Minibinder variants against a putative 3-methyladenine DNA glycosylase

The target is a putative 3-methyladenine DNA glycosylase from Ehrlichia ruminantium, and the binder is a helical minibinder of 68 residues. Everything said here about structure and binding comes from computational prediction, not measurement.

Target sequence: MYNILKKSFYKQKSLDVASSLLGKMLLFNQHKGIITETEAYIGQDDQAAHSFHGYTKRTAVMFGNPGFSYVYLIYGMYHCLNVVTEPEGFPAAILIRSIILLSKNTPHTKVNGPGKICKILDITKEHNNIDMTANHSFCICDTNLNIDDYICTPRIGISKATDKFWRFVIPDVTSLQYIDTKLVPTLT

Starting binder sequence: DDDDEKNEIKFSKIADALLQIYFMFGGDDPEINRKIAAEIIELLSEEGGKMSEAVKNSLLSVLALAIQ

Folding the sequences together gives this model.
């Protein structure tokens, strides 16, 4: 059994969740990916966040329970996966931007870009608003990996609020591409 | 006027979305980049007269990323 991250983990401050997610394992059906890049989108005063425009049908998930998925379409065509953070009523979410997709053979595949993640894993809007703390086929799990070397940068692909250093990234993932999958938690 | 402001908002959102899509695929997906480039060329050709110079420059910057 995987050690699934609990609601209490996601209820924390978004910047702490975003950095702590580095090195955790995203599980979706048969796919396992080590998270290597995240971005935080926080509150209604964050001009780059969907929540800046208030409570809407689309953004209702961001205002909801921590640990729920928030999957949305960009330009009607491409999906992004986020996980909701902070207590219900406060809109915040962490975008999963990059993973190392684990396979039987090394090197494991570097998947850079949230659209690529969703395309490769087949995550769609059908997977929006799922409780990732209670779903064994769609969750994020603890690992035995300890990530102490990451950097904070401005978020990428945005035109507003570019002064926030709310992107967290492992600068060199080469060693993660060669990890022994036995060292990462798996169901037995 | 009101039409200029509505067009500025509309096309600025489109430019932002296309930039976001470029980075959503790591900046290195040839098929996605080709689609972004084709969309920008079509927009500039069909609706360029409705755009401010700032919006045109934003779209051209995204086009430059997609075709490099």
């Amino acid at each position: 059994m995987y050690n699934i991250l609990k609601k209490s983990f996601y209820k924390q401050k978004s910047l702490d969740v975003a950095s702590s997610l580095l090195g955790k394992m995203l599980l979706f059906n048969q796919h396992k990916g080590i998270i290597t890049e995240t971005e935080a989108y926080i509150g209604q005063d964050d001009q780059a966040a969907h929540s800046f425009h208030g409570y809407t049908k689309r953004t209702a998930v961001m205002f909801g329970n921590p640990g729920f998925s928030y999957v949305y379409l960009i330009y009607g065509m491409y999906h992004c996966l986020n996980v909701v953070t902070e207590p219900e009523g406060f809109p915040a979410a962490i975008l999963i931007r990059s993973i190392i997709l684990l396979s039987k053979n090394t090197p494991h595949t570097k998947v850079n870009g949230p659209g690529k993640i969703c395309k490769i894993l087949d995550i769609t809007k059908e997977h929006n608003n799922i409780d990732m703390t209670a779903n064994h086929s769609f969750c994020i799990c603890d690992t035995n990996l300890n990530i102490d070397d990451y950097i904070c940068t401005p978020r990428i692909g945005i035109s507003k609020a570019t002064d926030k250093f709310w992107r967290f990234v492992i600068p060199d993932v080469t060693s993660l591409q060669y990890i022994d999958t036995k060292l990462v938690p798996t169901l037995t | 006027d009101d039409d200029d402001e509505k067009n500025e908002i509309k096309f600025s959102k489109i430019a932002d979305a296309l930039l976001q899509i470029y980075f959503m695929f790591g900046g290195d997906d040839p098929e996605i980049n080709r689609k972004i480039a084709a969309e920008i060329i079509e927009l500039l050709s069909e609706e360029g007269g409705k755009m401010s110079e700032a919006v045109k420059n934003s779209l051209l910057s995204v086009l430059a990323l997609a075709i490099q």

The site on the target includes a hydrophobic patch formed by I74, Y75, M77 and Y78, a stretch from N112 to K119 that carries two lysines, and a loop containing I156, G157 and S159. The starting binder meets it with helix 1, the following loop and part of helix 2. All mutations are in the binder.

Trial 1 changes F to W at position 23, F to Y at 25 and D to S at 29. In helix 1, F23 rests on target G157 and makes a backbone hydrogen bond to R97, while F25 lies against target Y78, G115, K116 and K119. D29, in the loop, grazes target K116. Following these mutations, the complex is predicted to be far less stable. No reliable bound arrangement emerges. The enlarged rings may fit poorly, but the three effects cannot be separated.

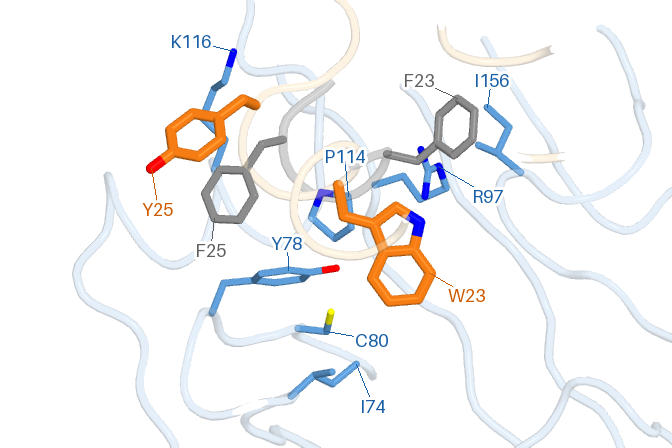
F to W at 23 and F to Y at 25 near target Y78, R97 and K116, with old side chains in gray, new ones in orange and target residues in blue. Only one of the repeated predictions is pictured each time, with dashes for its possible hydrogen bonds; the discussion ignores those that don't recur across predictions.

Trial 2 pairs L to V at position 18 with D to S at 29. L18, in helix 1, sits against target Y75, and D29 is at the edge of target K116. Predicted binding deteriorates sharply, and the binder's placement becomes uncertain. Valine may be too short to cover Y75, and serine removes a negative charge near a lysine. Either could be responsible.

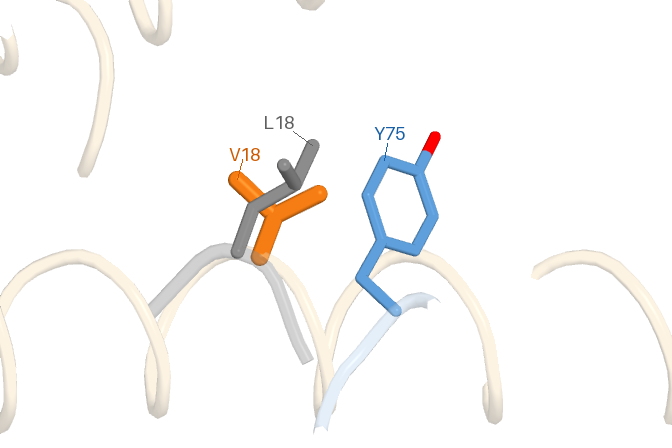
L to V at 18 beside target Y75, with the variant laid onto the earlier design's pose.

Trial 3 changes A to E at position 17, I to L at 21 and V to I at 62. In helix 1, A17 brushes target I74 and Y75, and I21 packs against both and Y78. V62, in helix 3, has no consistent contact. The variant is expected to bind more weakly than the starting design. Its contacts cannot be read with confidence, though leucine's different branching might suit the patch less well.

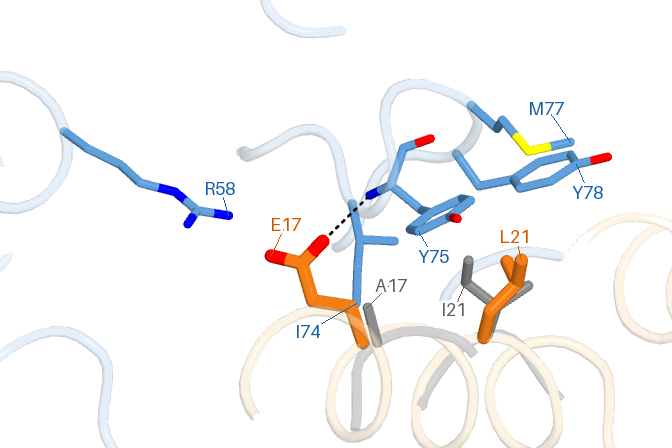
I to L at 21 and A to E at 17, with target I74, Y75 and Y78.

Trial 4 changes M to Y at position 24 and D to I at 29. M24, in helix 1, nestles among target I74, Y78, C80, P114 and G115, and its backbone hydrogen-bonds to those of G115 and K116. D29 only skims target K116. The modelled complex is much less stable, with no well-defined binding mode. A rigid ring plausibly cannot fit where flexible methionine does, although losing the aspartate may also matter.

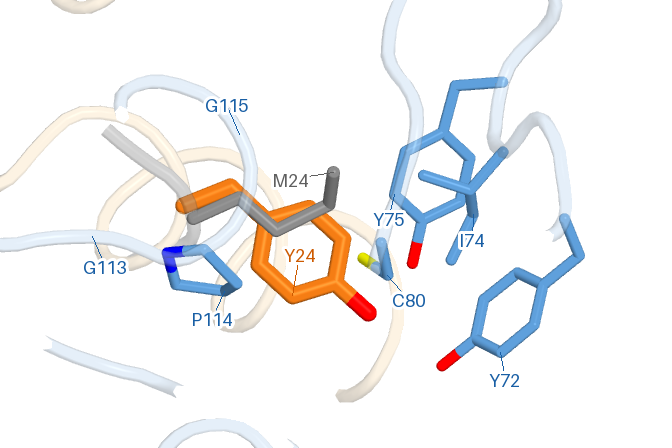
M to Y at 24 among target I74, C80, P114 and G115.

Trial 5 changes G to Q at position 26, a loop residue whose backbone hydrogen-bonds to that of target N112. Predicted binding improves, and this becomes the best design so far. Q26 lies against target N112 and G113, while the backbone bonds from position 26 to N112 and from binder M24 to K116 disappear. The new side chain seems to cover enough surface to outweigh those losses.

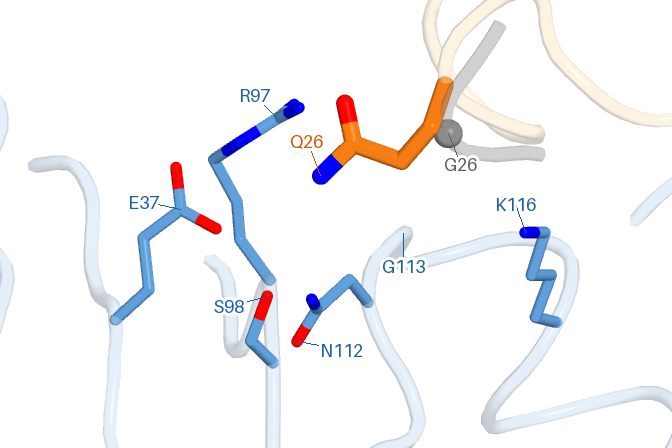
G to Q at 26 near target N112, G113 and K116.

Trial 6 changes D to S at position 28, where the loop forms a salt bridge with target K116. Against the best design so far, the variant is predicted to bind far more weakly. It has no dependable docked position. Since this mutation stands alone, it suggests that the charge pair is an important anchor that a neutral hydroxyl cannot replace.

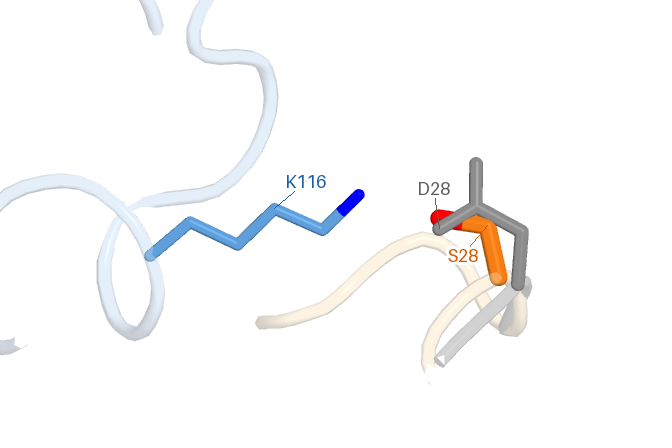
D to S at 28 beside target K116, with the variant laid onto the earlier design's pose.

Trial 7 changes A to I at position 17 and Q to D at 26. A17 lightly touches target I74 and Y75, and Q26 covers target N112 and G113. The computed complex is far less stable, and its geometry is unresolved. Aspartate may lack glutamine's reach, or branched isoleucine may crowd the patch.

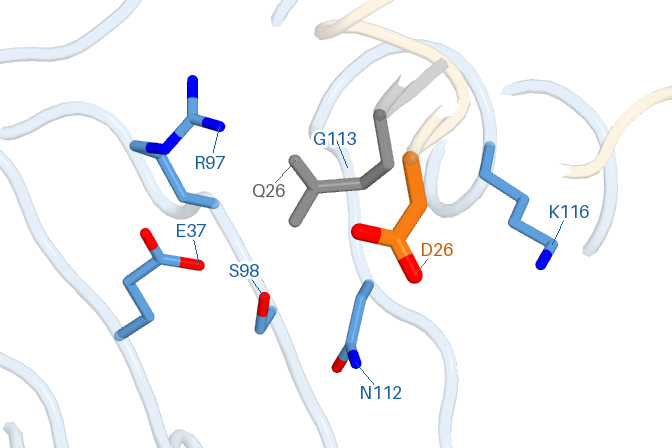
Q to D at 26 near target N112, G113 and K116.

Trial 8 changes F to D at position 23, Q to D at 26 and M to F at 51. F23 now rests on target I156 and G157, Q26 meets target N112 and G113, and the loop residue M51 has no regular partner on the target. Modelled binding deteriorates greatly, leaving no trustworthy contacts to inspect. Shortening two interface side chains into acids probably sacrifices packing and adds charges that are costly to take out of water.

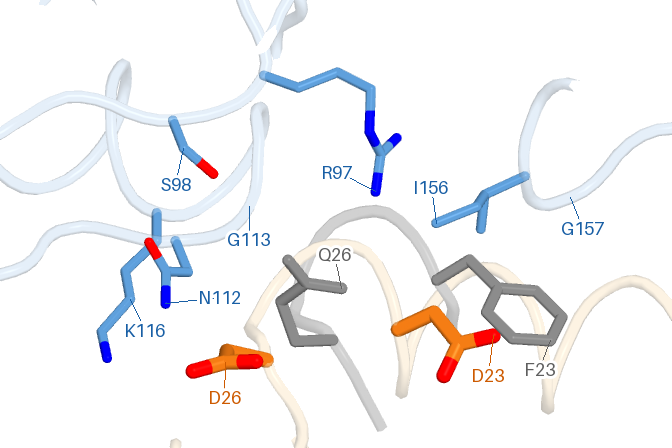
Q to D at 26 and F to D at 23, with target N112, G113, I156 and G157.

Trial 9 changes A to N at position 17, F to Q at 23 and D to W at 28. A17 borders target I74 and Y75, F23 contacts target I156 and G157, and D28 pairs with target K116. The variant is expected to bind much more weakly, and it cannot be placed reliably. Going by trial 6, losing the salt bridge could be enough, so little can be inferred about the other mutations.

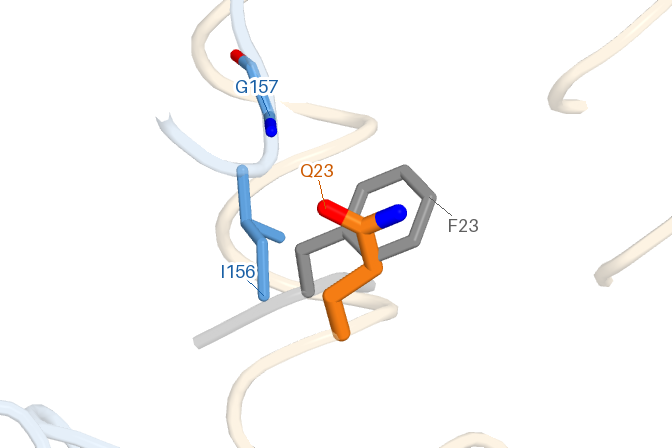
F to Q at 23 beside target I156 and G157.

Trial 10 changes A to D at position 17, I to V at 32 and I to T at 67. A17 just reaches target I74 and Y75, I32 in helix 2 leans on target Y78, and I67 in helix 3 makes no lasting contact. The predicted complex is more stable, and all three mutations are carried forward with Q26. D17 packs against I74 and Y75, V32 keeps the Y78 contact, and T67 stays off the interface. Binder K35 gains contact with target M77, while binder I21 loses target Y75. Fuller packing at 17 and 35 may explain the gain, but no single mutation can be credited.

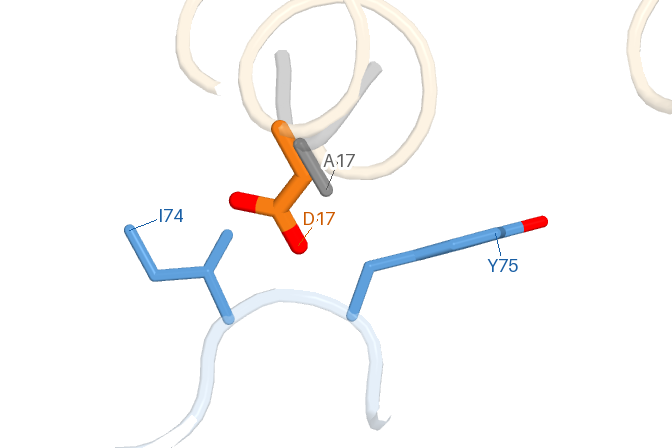
A to D at 17 beside target I74 and Y75.

Trial 11 changes F to Y at position 23 and E to R at 42. F23 lies on target I156 and G157, while E42 in helix 2 has no persistent contact. Computed binding improves, and both mutations join the best design so far. Y23 keeps the same partners, and R42 faintly touches target Y75. These contacts do little to explain the improvement, which could come from either mutation.

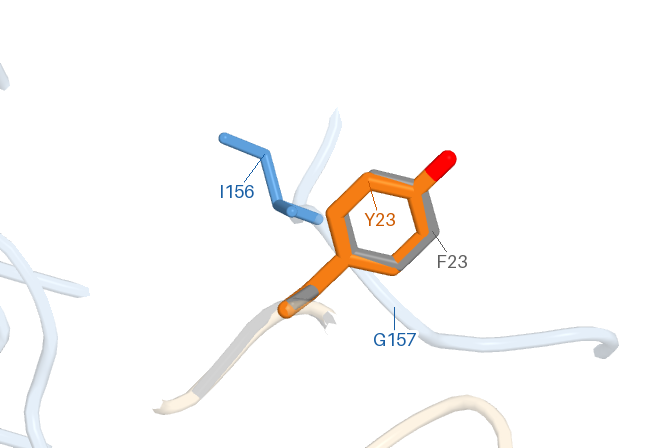
F to Y at 23 beside target I156 and G157.

Trial 12 changes F to Y at position 25, whose ring sits against target Y78, G115, K116 and K119. The variant is predicted to bind far more weakly than the best design so far. Y25 gains a hydrogen bond to the G115 backbone but loses K119, and the salt bridge from binder E31 to K119 goes too. Binder I21 trades target M77 for Y75, and binder Y23 gains a backbone hydrogen bond to target R97. Accommodating the hydroxyl appears to shift the interface at a cost that the new hydrogen bonds do not repay.

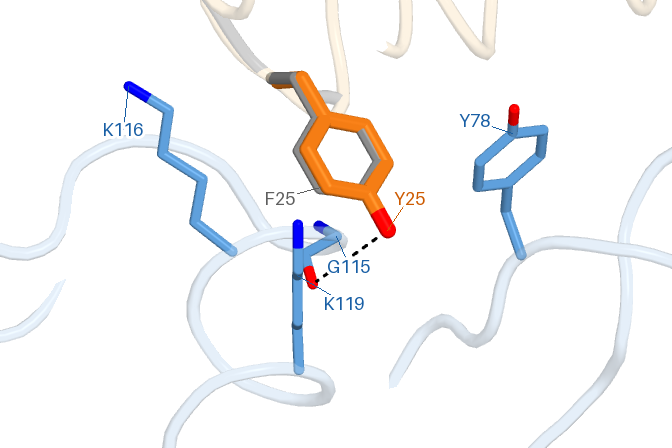
F to Y at 25 among target Y78, G115, K116 and K119.

Trial 13 changes D to N at position 17 and Y to R at 23. D17 contacts target I74 and Y75, and Y23 contacts target I156 and G157. The modelled complex is much less stable and has no clear arrangement. Arginine may be a poor substitute for a ring on this loop, and both mutations make the binder more positive at a site that already has several basic residues.

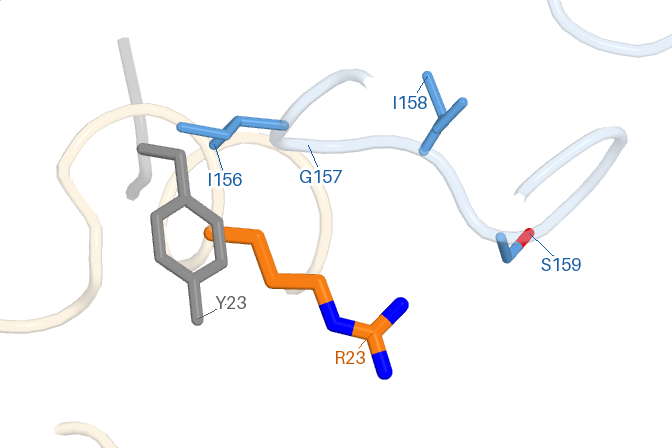
Y to R at 23 near target I156, G157 and S159.

Trial 14 changes Q to V at position 20, I to M at 21 and K to M at 35. In helix 1, Q20 touches target I74, and I21 touches target I74, M77 and Y78. K35 reaches target M77 from helix 2. Predicted binding deteriorates. V20 and M35 keep their partners, but M21 now lies on target Y75 and Y78. Binder D17 loses target I74, and binder E31 loses its salt bridge to target K119. Altered packing around position 21 is a plausible cause, though it is not isolated.

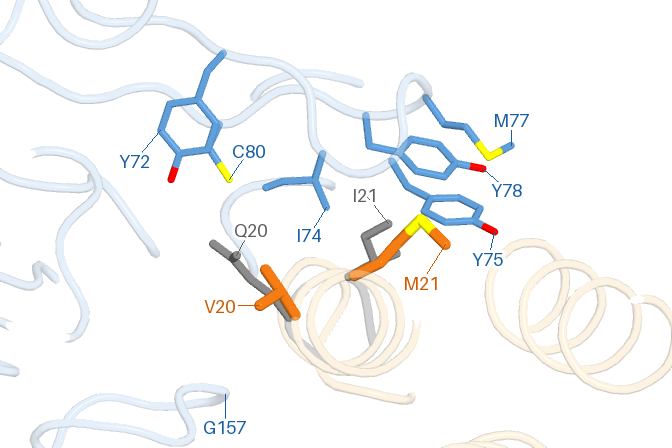
I to M at 21 and Q to V at 20, with target I74, Y75, M77 and Y78.

Trial 15 changes Y to N at position 23, where the ring covers target I156 and G157. The variant is expected to bind far more weakly. N23 reaches only G157, and binder D16 loses its hydrogen bond to target S159. A small polar side chain apparently cannot hold this loop as a broad ring does.

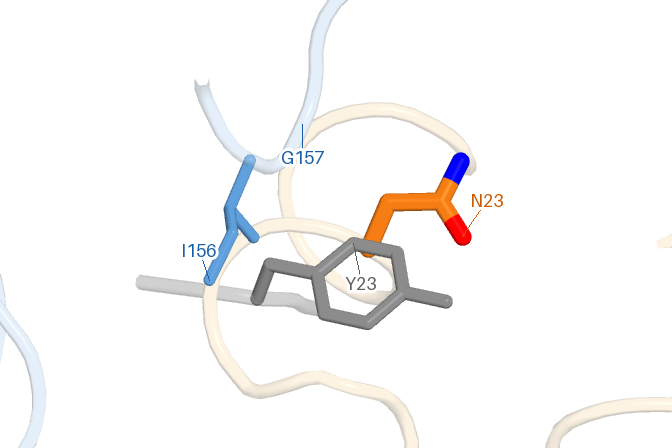
Y to N at 23 beside target I156 and G157.

Trial 16 changes D to F at position 17 and I to M at 21. D17 sits on target I74 and Y75, and I21 on target I74, M77 and Y78. The computed complex is far less stable, with the binder's position left in doubt. Phenylalanine may be too bulky here, and methionine may disturb the neighboring packing.

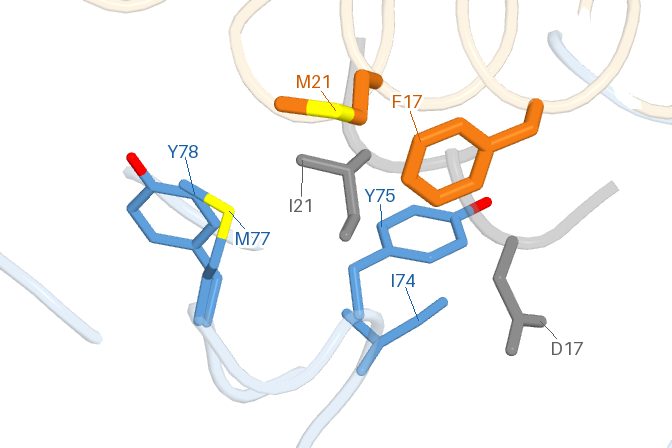
I to M at 21 and D to F at 17, with target I74, Y75, M77 and Y78.

The best design overall comes from trial 11 and is predicted to bind far better than the start, with a confidently modelled interface. It carries G to Q at position 26, A to D at 17, I to V at 32, I to T at 67, F to Y at 23 and E to R at 42.

Final binder sequence: DDDDEKNEIKFSKIADDLLQIYYMFQGDDPEVNRKIAAEIIRLLSEEGGKMSEAVKNSLLSVLALATQ

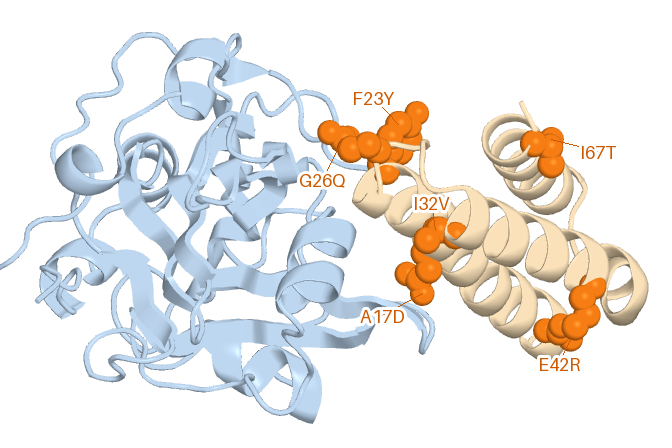
The whole final complex, with the target in pale blue, the binder in pale orange and side chains that differ from the start as orange spheres.

The predictions favor a binder that fits L18, I21, M24 and F25 closely against the target's hydrophobic patch and the neighboring G115 region. They prefer phenylalanine to tyrosine at 25, tyrosine or phenylalanine at 23 against target I156 and G157, and glutamine at 26 against target N112 and G113. They also favor acidic side chains facing the target's lysines: D28 at K116 has the clearest support, and D29 and E31 pair with K119 in the final model. Binder D16 and E39 add hydrogen bonds to target S159 and Y75, and aspartate fits at 17, though it is only tested alongside other mutations.

The clearest things to avoid are a hydroxyl on the ring at 25, a small polar residue at 23 and loss of the charge at 28. With less certainty, since these come in combinations, the predictions also disfavor bulky residues at 17, an aromatic ring at 24, aspartate at 26 and replacement of L18, I21 or D29.